Interviewer: The target is leucine--tRNA ligase from Bacillota, possibly just one domain of it.

Target sequence: MLGHEGTVSYEAWPTYDEAKLVSDTITIIAKVNGKLRARIDVRAGSSKEDMLEIAMAHENVQNFISGKEIVKTIAVPGKLVNIVVK

Starting minibinder: LPEAVRRFRAIGATEQANFFAALLEETGSKREAANFFLDYREFREGKGSRRYRRYARIVRDYVNQ

A model of the two together, with the target as the first chain:
């Protein structure tokens, strides 16, 4: 290993290239104040922050949060996000 | 472990256990976690399924403790 620092033999293992892991999408639900407002597609393995960003960009979600204060968010990867506004 | 999470695992419903545990952490509330959990299960399975009713009993028992 050390004699081959960054060695070719280590790179000959099955790939850990993240590009091969990004083909799958899943549908999650986006809620505002506990009410379903959108179904959004995200990549499998998307973080809470990524899911919230996509949900925040959705037109129908924006219809219900625009002009209001976000009080909290709830996010479970691969399942749902909920944005609480007042 | 919260009792509902333990019960889900005991019946082999590991995904449901992990989901409910995450909801408890996110919400800090048994009632809110149960509401999100059951709404999501209804979204996925529809009302009236035998599996939905089994899961509902577990979370409702936990909320009513």
């Amino acid at each position: 290993m050390l004699g081959h620092e960054g060695t070719v033999s280590y790179e000959a293992w099955p790939t850990y290239d993240e590009a091969k892991l990004v083909s799958d999408t899943i549908t999650i639900i986006a809620k505002v104040n506990g009410k379903l407002r959108a179904r959004i597609d995200v990549r499998a393995g998307s973080s809470k922050e990524d899911m919230l960003e996509i949900a925040m960009a959705h037109e129908n979600v924006q219809n219900f949060i625009s002009g209001k204060e976000i009080v909290k968010t709830i996010a479970v990867p691969g399942k749902l996000v909920n944005i609480v506004v007042k | 472990l919260p009792e509902a999470v333990r019960r889900f695992r005991a019946i082999g419903a590991t995904e449901q256990a992990n989901f409910f545990a995450a909801l408890l952490e996110e919400t800090g509330s048994k009632r809110e976690a149960a509401n999100f959990f059951l709404d999501y299960r209804e979204f996925r399975e529809g009302k009236g399924s035998r599996r939905y009713r089994r899961y509902a009993r577990i979370v409702r028992d936990y909320v009513n403790q």

Designer: All the structures and shifts in binding come from a model's assessment of predicted interfaces, not from measurement.

Interviewer: What does A22Y do in the binder's second helix?

Designer: It underperforms badly in silico. A22 rests against target V76. Tyrosine keeps that contact and adds hydrogen bonds to target K48 and the A75 backbone, so the contacts don't explain the loss, though the ring may be too bulky here. The starting design remains the current lead.

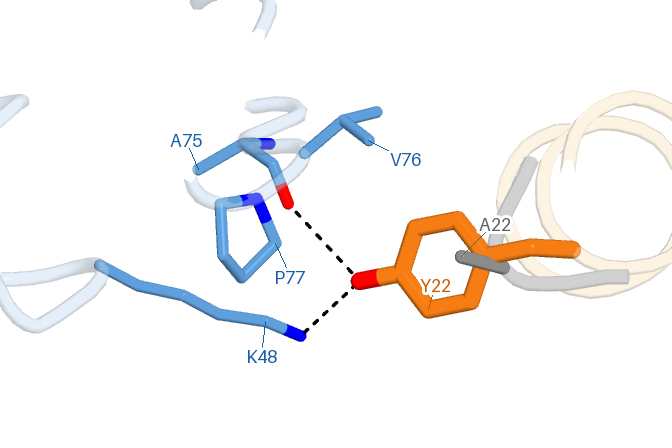
A22Y is shown with the old side chain in gray, the new in orange, and target K48, A75, V76 and P77 in blue. The close-ups each come from a single predicted structure, whose polar contacts are dashed; the discussion ignores those that don't recur across predictions.

Interviewer: How about E26Q+E32F+E42D?

Designer: That variant is far less likely to bind, by the model, which cannot place it reliably. Binder E26 and E32 form salt bridges with target K48 and K72, respectively, while E42 has no stable partner. Removing both bridges may be costly, but the mutations' effects can't be separated.

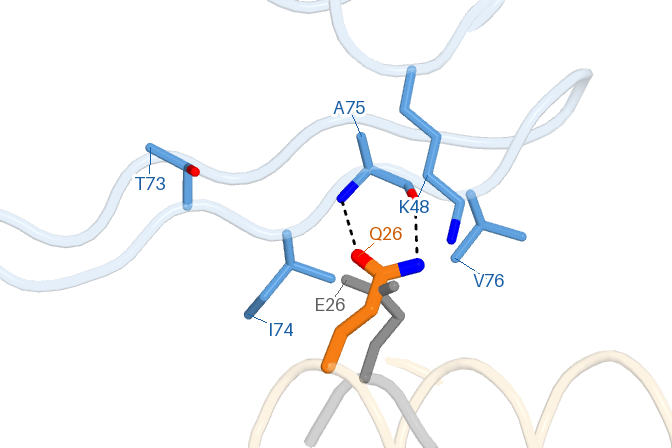
E26Q is shown with target K48, T73, I74, A75 and V76.

Interviewer: And F43Y, in the third helix?

Designer: It is predicted to be very harmful. Either ring lies against target I29 and R39, and tyrosine adds a hydrogen bond to R39. Nothing in those contacts accounts for the drop. F43 stays.

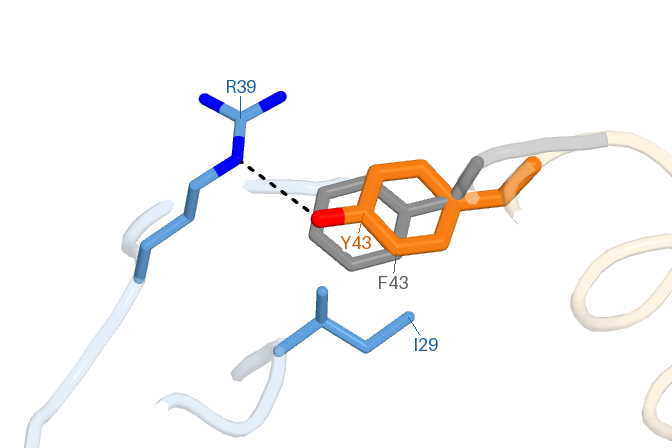
F43Y appears beside target I29 and R39.

Interviewer: What happens with E26Q+E32F+F36L?

Designer: It falls far below the current lead in silico, with no dependable docking arrangement. The acids facing target K48 and K72 are gone again, and so is the binder's F36 ring, which touches target K31, I74, L80 and N82. Any of these losses could contribute.

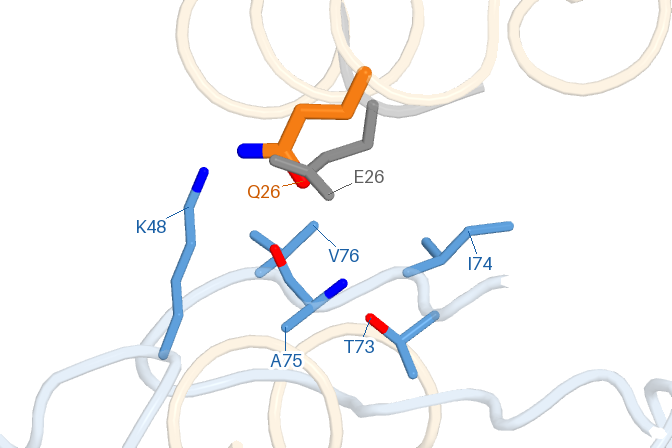
E26Q, with the variant overlaid on the earlier design's pose, is shown near target K48, T73, I74, A75 and V76.

Interviewer: What about F19L?

Designer: By the model, binding becomes much less likely. From the second helix, F19 nestles among target V76, K79 and L80, whereas the leucine variant has no clear placement. Leucine is hydrophobic too, so I infer that this patch needs the ring's size or flat shape.

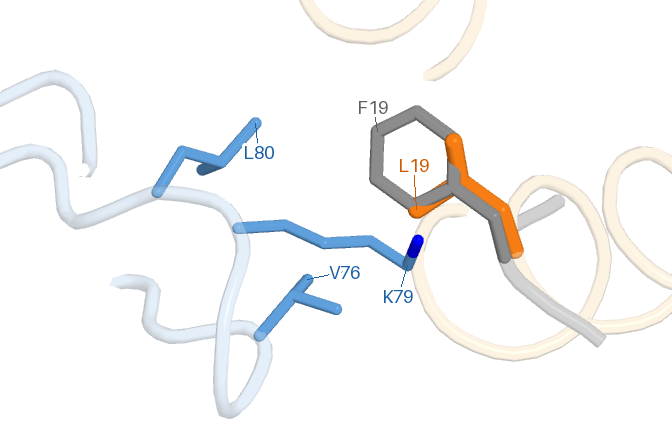
F19L is drawn with target V76, K79 and L80.

Interviewer: How does E25R+E26Q+F36L fare?

Designer: It outperforms the start in silico and becomes the current lead. Binder position 25 has no lasting target contact either way. Q26 gives up the salt bridge to target K48 but still touches I74 and hydrogen-bonds to the A75 backbone. L36 retains target K31, I74 and N82 while losing L80, and binder F43 now reaches target T27.

No single mutation can take the credit. Still, E26Q+F36L also occurs in a poor variant containing E32F, which suggests that keeping E32 matters, although R25 could contribute too.

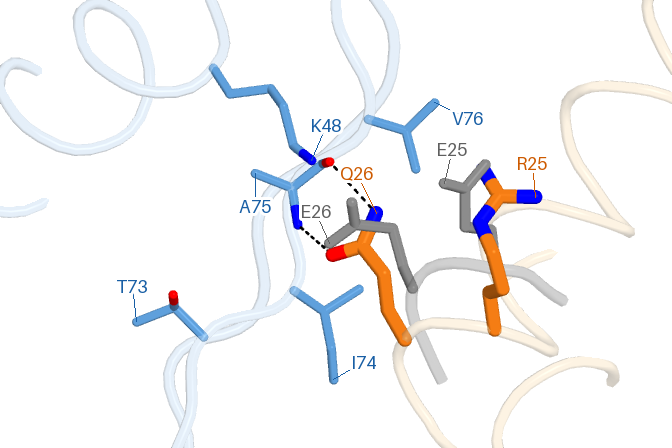
E26Q+E25R is shown with target K48, T73, I74, A75 and V76.

Interviewer: From there, what does F19M+L36F+Y40L do?

Designer: The set is predicted to do serious harm, and its position on the target is uncertain. Restoring the ring at binder position 36 comes with losing two others: F19, and Y40, which leans on target I29 and K79. That fits a need for those aromatics without isolating either.

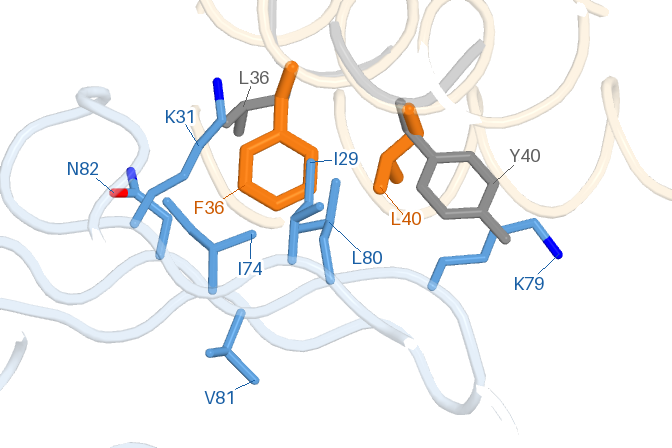
L36F+Y40L, overlaid on the earlier design's pose, is shown with target I29, K31, I74, K79, L80, V81 and N82.

Interviewer: And Q16E+E42D?

Designer: This pair is more likely to bind, by the model, and both mutations join the current lead. Neither position, in the second and third helices respectively, holds a target contact before or after. Extra negative charge might suit this lysine-rich site, but direct contacts offer no explanation.

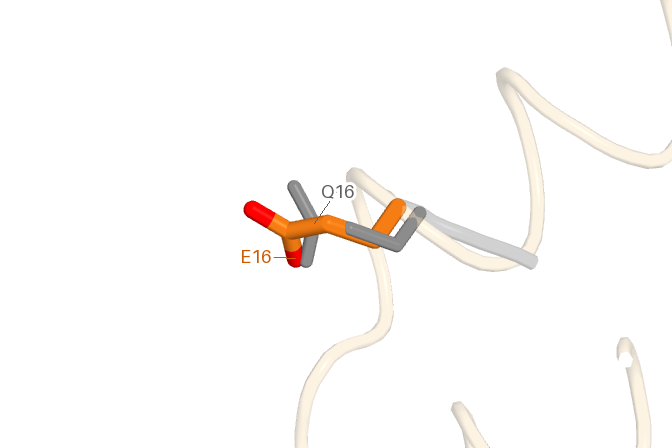
Q16E is shown with no target residue near enough to draw.

Interviewer: What does the reversal Q26E give?

Designer: It underperforms in silico, so Q26 stays. Glutamate regains the salt bridge with target K48, and binder A22 picks up contact with target V76, but position 26 loses target I74 and the A75 backbone hydrogen bond. In this background, engaging the strand seems more valuable than pairing charges.

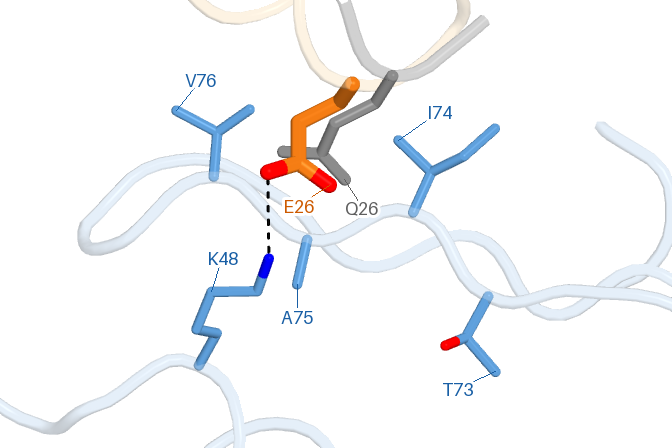
Q26E appears with target K48, T73, I74, A75 and V76.

Interviewer: What about S29D, in a binder loop?

Designer: It is predicted to be harmless but brings no real gain, so it isn't kept. Neither serine nor aspartate consistently touches the target, which fits that result.

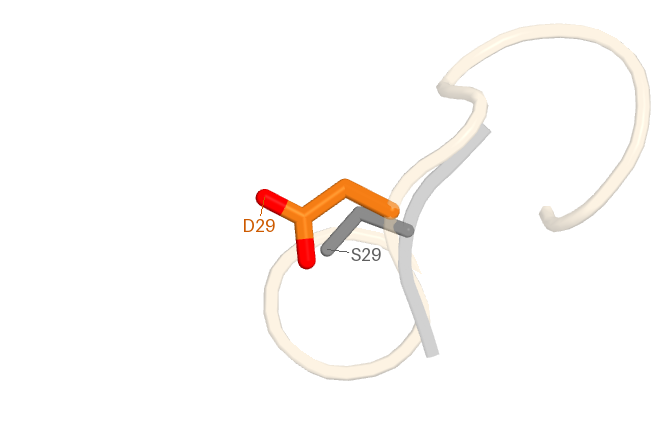
S29D is drawn without target residues, as none lies close enough.

Interviewer: How does Q26D compare with the current lead?

Designer: It underperforms by a wide margin in silico. Aspartate still touches target I74 but lacks glutamine's hydrogen bond to the A75 backbone. Being one carbon shorter and without an amide donor, it probably has the wrong reach or chemistry for that bond.

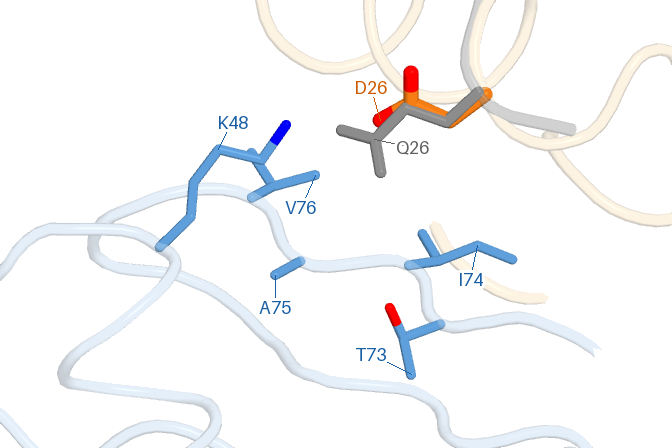
Q26D is shown beside target K48, T73, I74, A75 and V76.

Interviewer: And L23E, in the second helix?

Designer: The model rates it much less likely to bind and finds no convincing bound arrangement. L23 makes a hydrophobic contact with target V76. Glutamate would put a charge against that nonpolar side chain, probably at a cost in lost hydration.

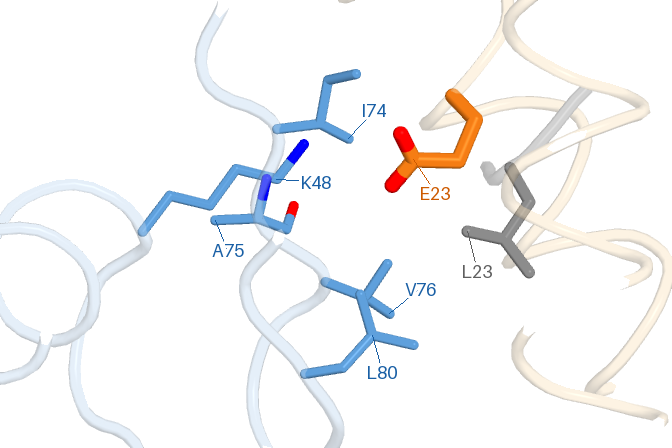
L23E is drawn with target K48, I74, A75, V76 and L80.

Interviewer: What comes of L36S, in the third helix?

Designer: It is predicted to be helpful, and the current lead now carries it. Leucine's contacts with target K31, I74 and N82 give way to a serine hydrogen bond to K31. A small polar partner may suit that lysine better than hydrophobic bulk does.

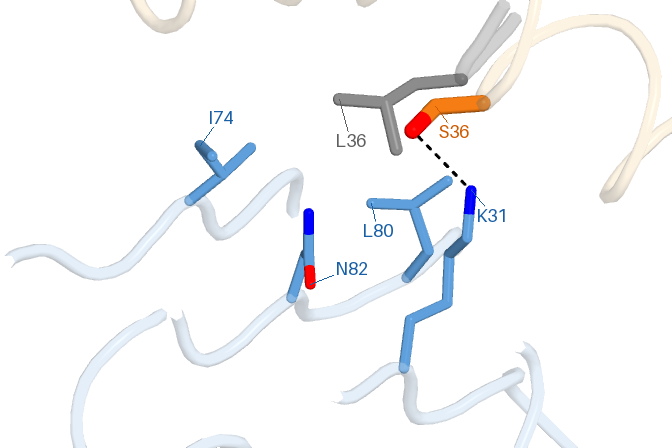
L36S appears with target K31, I74, L80 and N82.

Interviewer: What about S36I+D39I?

Designer: That pair underperforms severely in silico, with no trustworthy placement. Binder S36 hydrogen-bonds to target K31, and D39 forms a salt bridge with it. Isoleucine side chains can do neither, so the lysine presumably loses its polar partners, though each mutation's share is unknown.

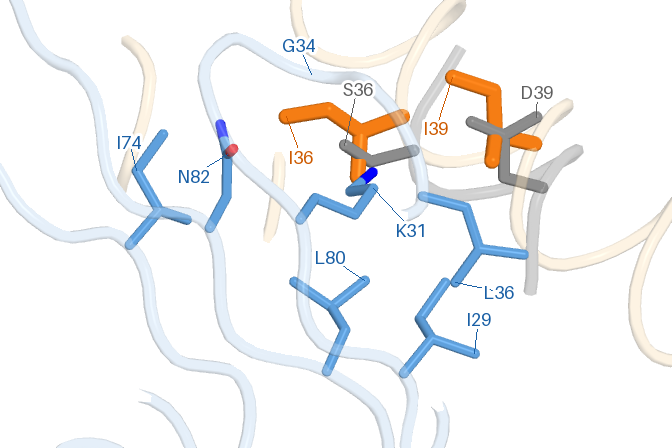
S36I+D39I is shown with the target's I29, K31, G34, L36, I74, L80 and N82.

Interviewer: How does F19Y+Y40D+F43R do?

Designer: Binding is far less likely, by the model, and the docking is unresolved. F19 gains a hydroxyl near target V76, K79 and L80. Charged residues replace Y40 and F43, which both cover target I29. Losing that nonpolar cover is a plausible cause, but it isn't isolated.

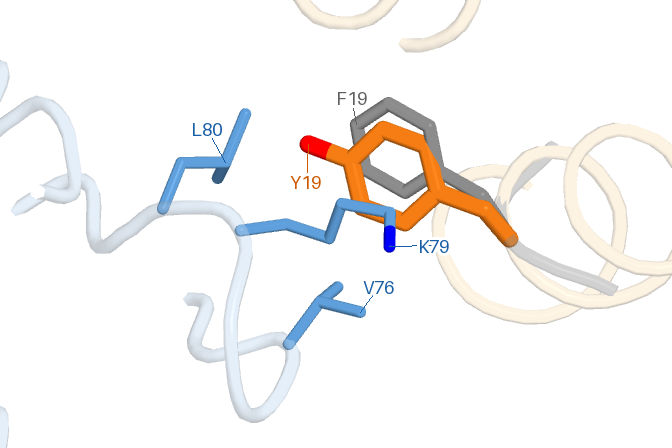
F19Y, overlaid on the earlier design's pose, is shown with target V76, K79 and L80.

Interviewer: And D39G+F43V?

Designer: It is predicted to be strongly harmful, with no well-defined complex, so the current lead stands. Glycine removes the salt bridge to target K31 and may loosen the helix. Valine probably cannot span target T27, I29 and R39 as the ring does. Either or both could be responsible.

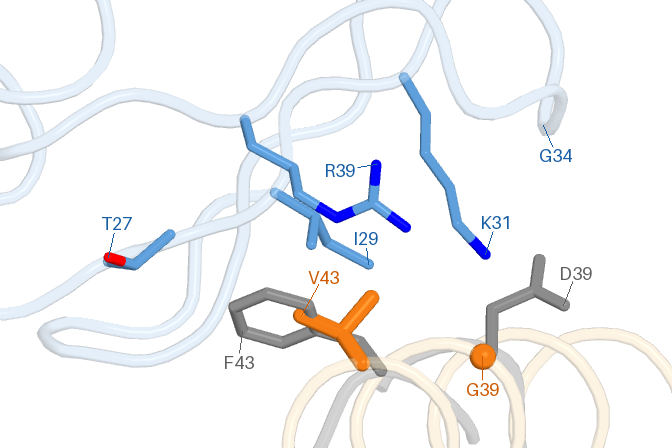
D39G+F43V is drawn with target T27, I29, K31, G34 and R39.

Interviewer: Which design comes out best overall?

Designer: The one carrying Q16E+E25R+E26Q+F36S+E42D relative to the start. It far outperforms the start in silico, and its interface is predicted with confidence.

Final sequence: LPEAVRRFRAIGATEEANFFAALLRQTGSKREAANSFLDYRDFREGKGSRRYRRYARIVRDYVNQ

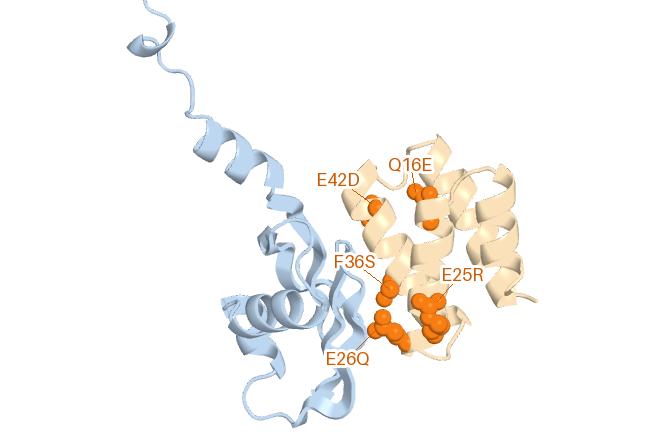
The final complex is shown with the target in pale blue, the binder in pale orange, and side chains that differ from the start as orange spheres.

Interviewer: What does this target want from a binder?

Designer: The predictions favor hydrophobic cover for its strands, with polar partners for its lysines. On the binder's second helix, that means aromatic F19, small A22 and nonpolar L23 around target V76. Binder Q26 bonds to the target's A75 backbone and, with binder T27, touches I74. On the third helix, aromatic Y40 and F43 cover target I29, while small, polar S36 and acidic D39 share target K31. Binder E15 and E32 pair with target K79 and K72, respectively, though neither is tested alone.

The predictions disfavor tyrosine at binder positions 22 and 43, leucine at 19, acids at 23 and 26, and combinations that strip away the aromatic cover or the partners of target K31. An added hydrogen bond or salt bridge does not by itself improve predicted binding.